Designing a nanobody against a cold shock domain-containing protein

The target, a cold shock domain-containing protein from Piscirickettsiaceae: MKNMKFQGKVLNWNDEKGFGFVEPNGGGKRAFVHIKAFKPRSRRPVNGEIIVYELVQDNNNRYKAENIQFARDARHLKKRSQAKKRQSLG

The starting nanobody, numbered sequentially along the chain: EVQLVESGGGLVQPGGSLRLSCTASGMTSNIIGMGWYRQAPGNQRELAATILLFGDIIYADSVKGRFTISRDKNTVYLQMNSLKPEDTAVYYCHLDRETGRGPTPDYWGQGTQVTVSS

Here is the predicted structure of the unmutated complex.
């Protein structure tokens, strides 16, 4: 499993500098969020907004969110059924 | 708390160069970003340059191509080349820190004067 998706809440968004953090659902370490990691969108994140993202380590072994999209913009929310189908094919 | 100490300001001719430095001490764990704001007399303080935790850099359009920001641990540097009279301002070091909960506190230096004049 290489493309694990996470979901969490945006917090401490600094709009001037284009960064903030995501607090993962279910707990764990916050990950750094940069505005460039969002798929091209016309709107800006706000605190409390739920995002879906991949978690990666950077060159300094720290956690960063990548390939971010807003949960409200995801029209196919039943990702659990797709993950089960993929697991049965593996 | 965090203390920020700037140095490197001064008087320089147009076209000249200066290098500012700022060292953070105190509770310096989890620095998100360090950078420089500037304020000319009668103006509001504006962001000049900042460097973030994972290396992303922001420059104001007015300094892009002439200023270079870099960071080594708790010290941030601003190399200012091709200086113009319009760059005359007090330059303030600024630091954003993450605490793991609540707001991200920020801190300011006392400022260092840069004067570009013939």
């Amino acid at each position: 499993m290489k493309n694990m998706k996470f979901q969490g809440k945006v917090l401490n968004w600094n709009d001037e500098k284009g960064f903030g953090f995501v607090e993962p659902n279910g707990g764990g370490k916050r990950a750094f969020v940069h505005i460039k990691a969002f798929k091209p969108r016309s709107r800006r994140p706000v605190n409390g907004e739920i995002i879906v993202y991949e978690l990666v380590q950077d060159n300094n072994n720290r956690y960063k969110a990548e390939n971010i999209q807003f949960a409200r913009d995801a029209r196919h929310l039943k990702k659990r059924s797709q993950a089960k189908k993929r697991q049965s094919l593996g | 708390e965090v203390q920020l100490v700037e140095s490197g300001g001064g008087l320089v001719q147009p076209g000249g160069s200066l290098r500012l430095s700022c060292t953070a001490s105190g509770m310096t764990s989890n620095i998100i970003g360090m950078g420089w704001y500037r304020q000319a007399p009668g103006n509001q303080r504006e962001l000049a340059a900042t460097i973030l935790l994972f290396g992303d850099i922001i420059y104001a359009d007015s300094v892009k191509g002439r200023f270079t920001i870099s960071r080594d641990k708790n010290t941030v540097y601003l190399q200012m080349n091709s200086l113009k009279p319009e760059d005359t301002a007090v330059y303030y070091c600024h630091l954003d820190r993450e605490t793991g909960r609540g707001p991200t506190p920020d801190y300011w230096g006392q400022g260092t004067q840069v004067t570009v004049s013939s």

Every structure and outcome here came from a model's prediction, and none from an experiment.

Variant 1. We begin with two substitutions in the binder, I58V in CDR2 and G102D in CDR3. The starting design could not be placed reliably on the target, so neither old residue had known contacts. Our model estimated that the pair boosted binding, and this variant became the current lead. Val58 rested against the target's Lys17, while Asp102 hydrogen-bonded to its Asn12 and formed a salt bridge with its Arg30. That charge pairing may have anchored the loop, though the substitutions were not tested separately.

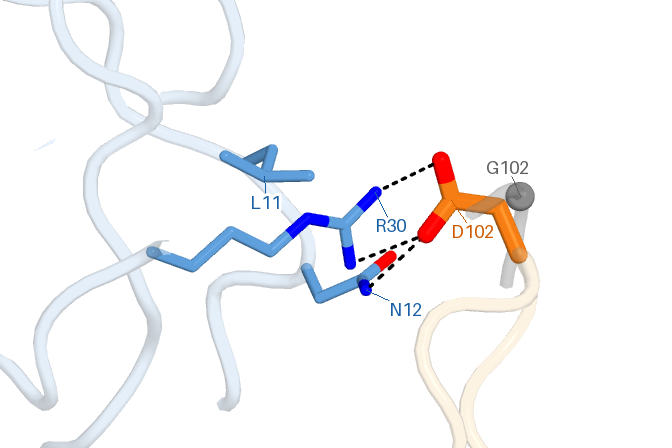
G102D near the target's Leu11, Asn12 and Arg30, with the old side chain in gray, the new one in orange and target residues in blue. In every panel, a dashed line is a polar contact in that particular model; only those that persist from model to model count as bonds in the text.

Variant 2. Next came T50S in CDR2, where the threonine lay against the target's Lys17. According to the prediction, this variant bound worse than the current lead, and no dependable binding mode emerged. Serine keeps the hydroxyl but lacks the methyl group, which perhaps supported the lysine's long hydrocarbon stem.

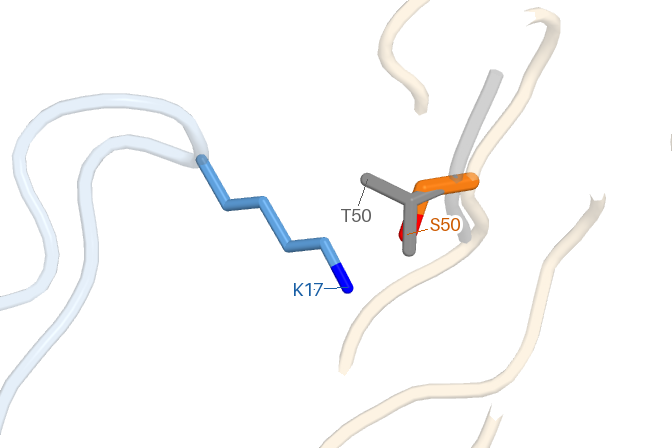
T50S beside the target's Lys17.

Variant 3. L53G removed a CDR2 side chain that touched the target's Phe32 and Arg62. Predicted affinity after this substitution stood below that of the current lead, and the binder's placement became uncertain. Glycine offers nothing to cover an aromatic ring and makes a loop more flexible, and either could have contributed.

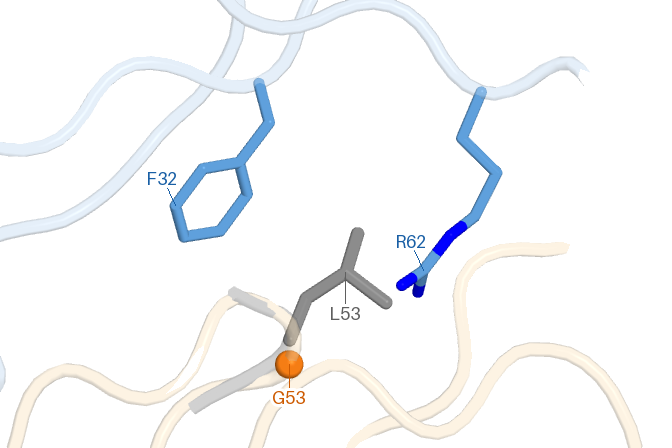
L53G near the target's Phe32 and Arg62.

Variant 4. In CDR3, D96Q replaced an aspartate that formed a salt bridge with the target's Lys17 and leaned on its Phe19. Our model estimated that the substitution diminished binding, and it could not settle on a complex. Glutamine can still hydrogen-bond, but it is longer and neutral, so the lost charge pair was a likely cause.

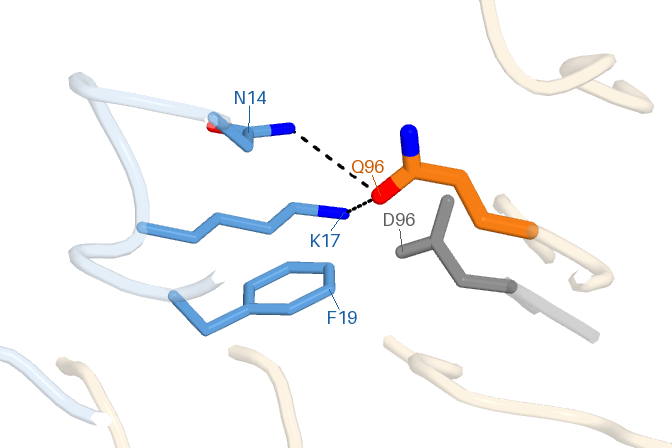
D96Q with the target's Asn14, Lys17 and Phe19.

Variant 5. T104H altered a CDR3 threonine that hydrogen-bonded to the target's Asn12. The variant was predicted to bind about as well as the current lead, and it was not kept. The histidine lay against the target's Phe19 instead, so one modest contact may simply have stood in for another.

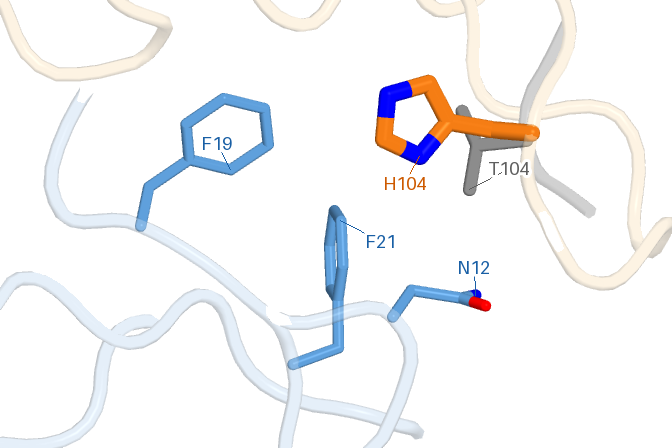
T104H near the target's Asn12, Phe19 and Phe21.

Variant 6. With D102Y we return to the CDR3 aspartate that engaged the target's Asn12 and Arg30. Modelled affinity after the substitution fell below that of the current lead, with no trustworthy orientation on the target. A bulky, neutral ring cannot make a salt bridge, and it probably suited this polar patch less well than a small acid.

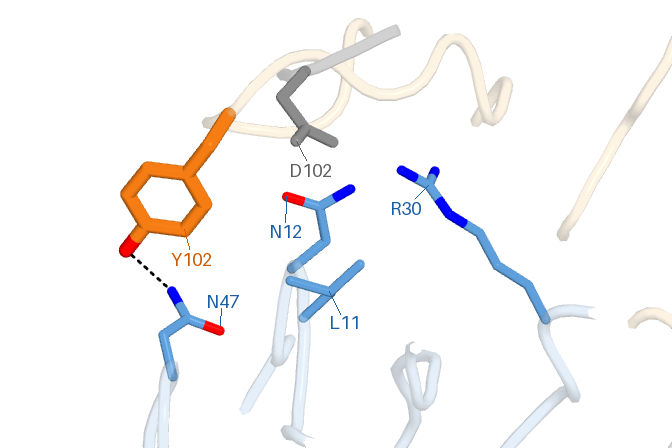
D102Y with the target's Leu11, Asn12, Arg30 and Asn47.

Variant 7. Two phenylalanines entered together, through L52F in CDR2 and E98F in CDR3. The binder's Leu52 had sat against the target's Phe19 and Phe32, and its Glu98 against the target's Phe21. Our model estimated that the pair sharply diminished binding, leaving the complex ill-defined. Aromatic rings often pair well, but these may have been too large for the space. We cannot tell which did the damage.

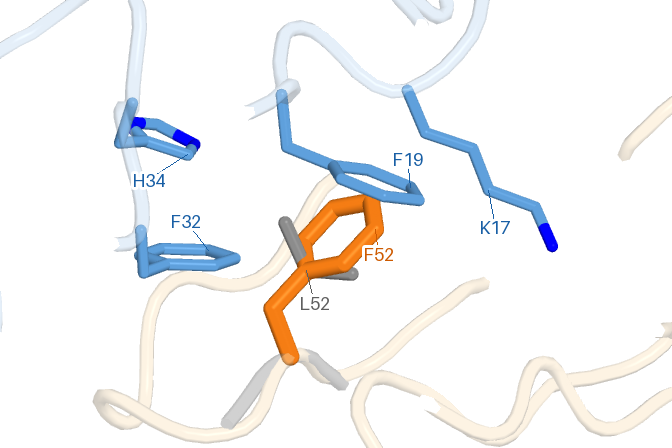
L52F laid onto the earlier design's pose, near the target's Lys17, Phe19, Phe32 and His34.

Variant 8. This variant combined D56Y in CDR2 with R101G in CDR3. The binder's Asp56 touched the target's His34 and formed a salt bridge with its Lys64, while the binder's Arg101 only grazed the target's Asn12 and Arg30. According to the prediction, the variant bound better than the current lead, which it replaced. Tyr56 spread across the target's Phe32, His34 and Lys36, Gly101 stayed marginal, and the binder's Leu52 reached the target's Lys17. Meanwhile, Asp102 lost both its hydrogen bond and its salt bridge. Broader packing may have outweighed those losses, or removing a positive charge near the target's Arg30 may have helped.

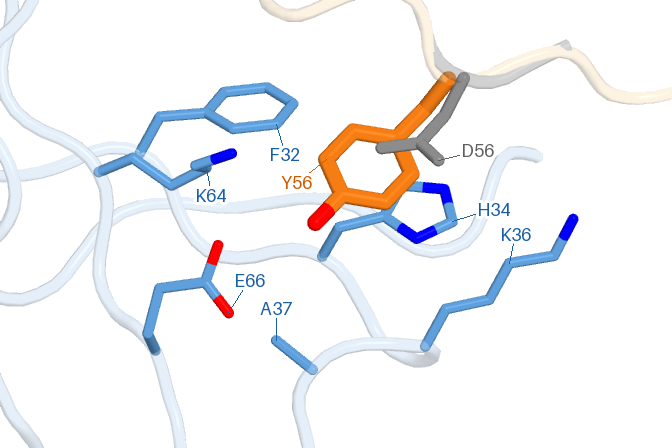
D56Y with the target's Phe32, His34, Lys36 and Lys64.

Variant 9. I32V in CDR1 was paired with L53R in CDR2. The isoleucine contacted the target's Phe19 and Phe21, and the leucine its Phe32 and Arg62. Computed affinity after these substitutions stood far below that of the current lead, and the binder had no reliable footing. Valine may have covered the rings less fully, and arginine may have been repelled by the target's Arg62, but the two effects could not be separated.

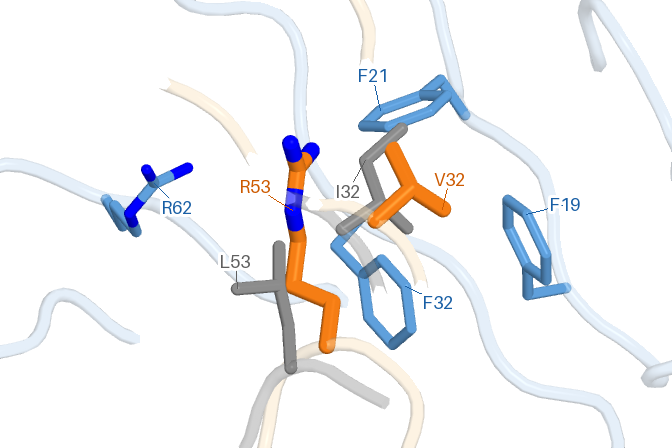
I32V and L53R laid onto the earlier design's pose, near the target's Phe19, Phe21, Phe32 and Arg62.

Variant 10. E98S shortened the CDR3 glutamate that lay on the target's Phe21. Our model estimated that this boosted binding, making the variant the current lead. Serine kept the contact with the ring, and the binder's Asp102 regained its salt bridge with the target's Arg30. A small, neutral residue plausibly sat more comfortably on the aromatic surface and let the loop settle.

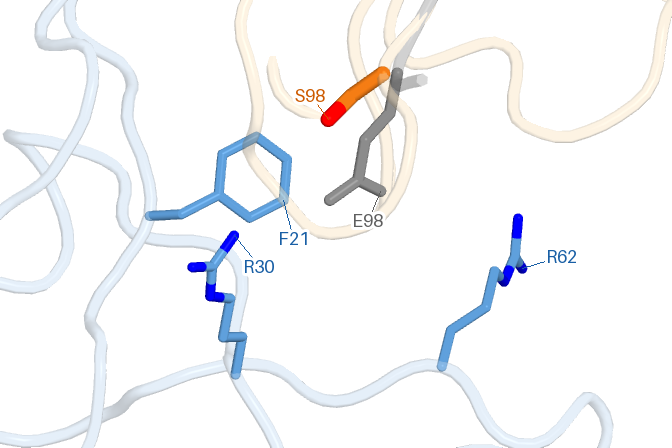
E98S with the target's Phe21, Arg30 and Arg62.

Variant 11. One position along in CDR3, T99I changed a residue with no consistent target contact. The prediction had this variant binding much like the current lead, so it was set aside. Isoleucine found no regular partner either, and the binder's Ile32 lost touch with the target's Phe32. This side chain apparently mattered little to the interface.

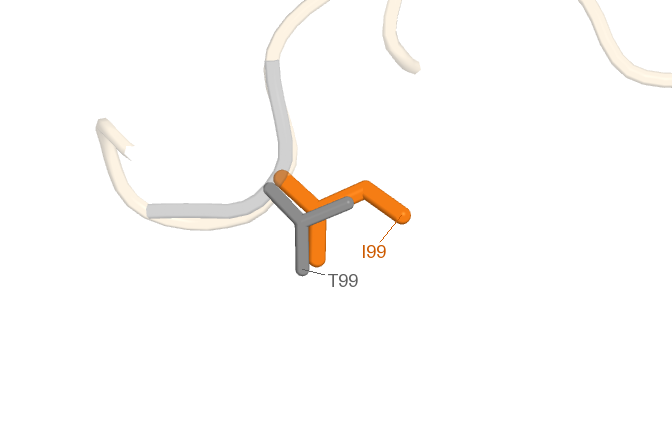
T99I, with no target residue close enough to be drawn.

Variant 12. Y56E exchanged the CDR2 tyrosine lying across the target's Phe32, His34 and Lys36 for an acid. Predicted affinity afterward stood below that of the current lead. Glutamate still touched the target's Phe32 and His34 and made a salt bridge with its Lys64, but it no longer reached Lys36, and the binder's Ile32 again left the target's Phe32. The ring's broad contact seemed to be worth more here than a charge pair.

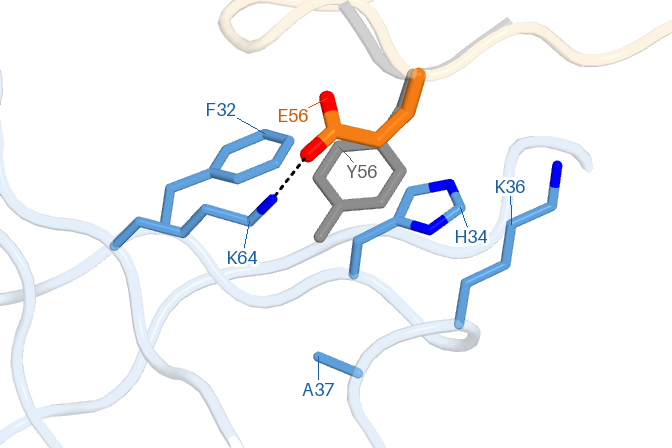
Y56E with the target's Phe32, His34, Lys36 and Lys64.

Variant 13. F54V and V58N both fell in CDR2. The binder's Phe54 nestled among the target's Phe32, Asp58, Arg62, Tyr63 and Lys64, and its Val58 rested on the target's Lys17. Our model estimated that the pair greatly diminished binding, and it found no convincing arrangement of the two proteins. Shrinking so well-surrounded a ring probably left a gap, although the polar asparagine beside the lysine's stem could share the blame.

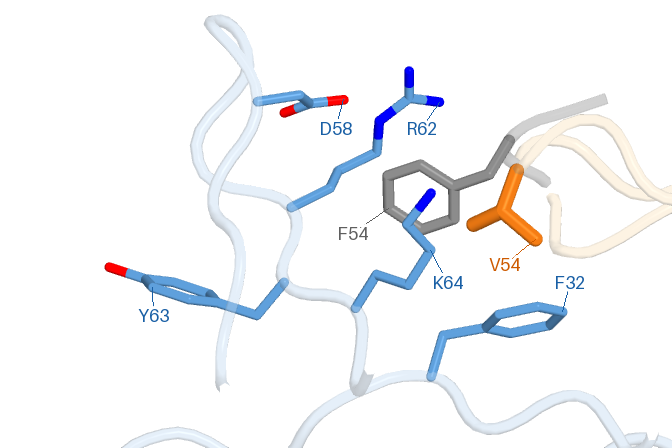
F54V laid onto the earlier design's pose, among the target's Phe32, Asp58, Arg62, Tyr63 and Lys64.

Variant 14. T104L revisited a CDR3 threonine that by now had no persistent contact with the target. According to the prediction, the variant bound better than the current lead, and it was carried forward. Leucine made no lasting contact either, and the binder's Ile32 slipped off the target's Phe32. The contacts did not explain this gain.

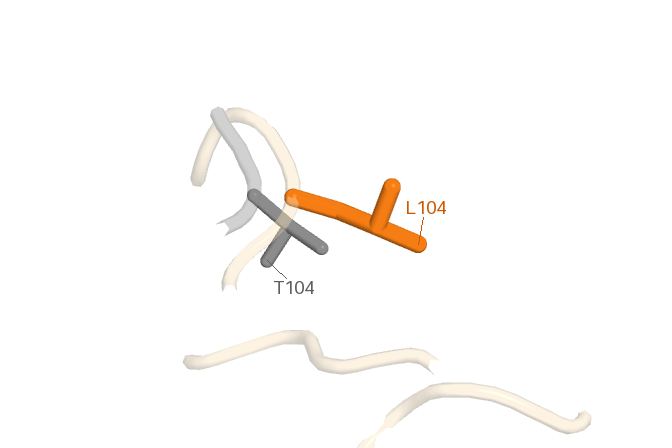
T104L, with no target residue near enough to be shown.

Variant 15. Y56W enlarged the CDR2 ring that touched the target's Phe32, His34 and Lys36. Modelled affinity after the substitution came in below that of the current lead. Tryptophan kept the target's His34 and Lys36 but lost its Phe32, and the binder's Ile57 gave up a backbone hydrogen bond to Lys36. The larger ring may have nudged the neighboring backbone away, suggesting that this site favored tyrosine's particular size and shape.

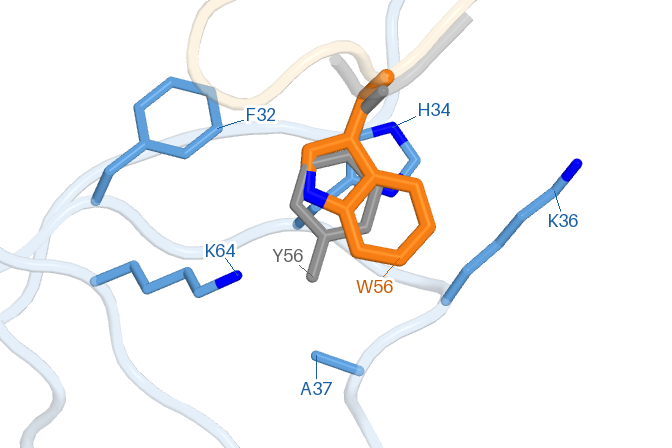
Y56W with the target's Phe32, His34, Lys36 and Lys64.

Variant 16. D96L put a hydrophobic residue in place of the CDR3 aspartate that touched the target's Phe19 and formed a salt bridge with its Lys17. Our model estimated that this diminished binding. Leucine kept only the Phe19 contact. The binder's Leu52 picked up the target's Lys17, but hydrogen bonds vanished between the binder's His94 and that lysine, and between the binder's Ile57 backbone and the target's Lys36. As with glutamine, the likely problem was the missing negative charge.

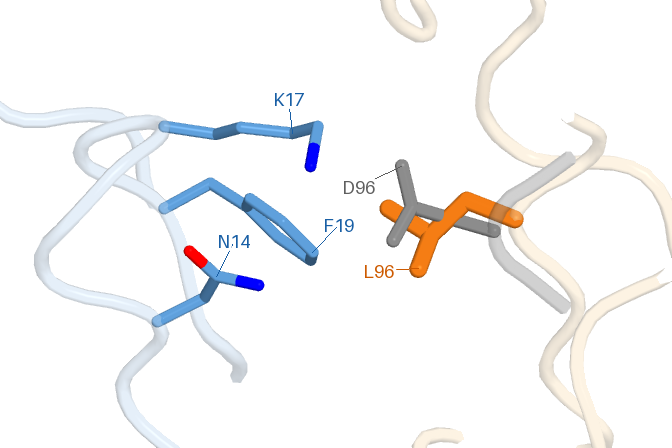
D96L with the target's Asn14, Lys17 and Phe19.

The best design overall was variant 14, carrying D56Y, I58V, E98S, R101G, G102D and T104L. It had a confidently modelled interface and was predicted to bind far better than the starting nanobody.

Its sequence: EVQLVESGGGLVQPGGSLRLSCTASGMTSNIIGMGWYRQAPGNQRELAATILLFGYIVYADSVKGRFTISRDKNTVYLQMNSLKPEDTAVYYCHLDRSTGGDPLPDYWGQGTQVTVSS

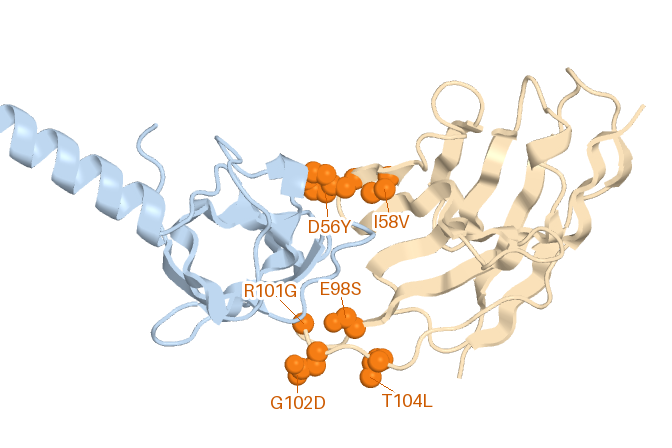
The whole final complex, with the target in pale blue, the binder in pale orange and the side chains that differ from the start as orange spheres.

So what did this target want? The predictions favored well-fitted hydrophobic cover for the aromatic residues on its strands. The binder's Ile32, Leu52 and Leu53 together covered the target's Phe19, Phe21 and Phe32, with a small, neutral Ser98 on Phe21. The binder's Phe54 filled the site between the target's Phe32, Arg62 and Tyr63. At binder position 56, tyrosine was preferred to glutamate or tryptophan, alongside the backbone hydrogen bond from Ile57 to the target's Lys36.

The predictions also favored acids opposite two of the target's positive charges, with Asp96 facing Lys17 and Asp102 facing Arg30. The binder further enclosed that lysine with Thr50, Val58, His94 and the framework residues Tyr37 and Leu47. In CDR3, the backbones of Gly100 and Gly101 hydrogen-bonded to the target's Arg30 and Asn12, respectively, and Pro103 rested on Asn12. Leucine was preferred at binder position 104, for no evident reason.

The predictions argued against replacing either aspartate with a neutral residue, or trimming the binder's Thr50 or Leu53. On the weaker evidence of paired substitutions, they also discouraged shrinking Phe54, putting a positive charge at position 53, or crowding positions 52 and 98 with aromatic rings.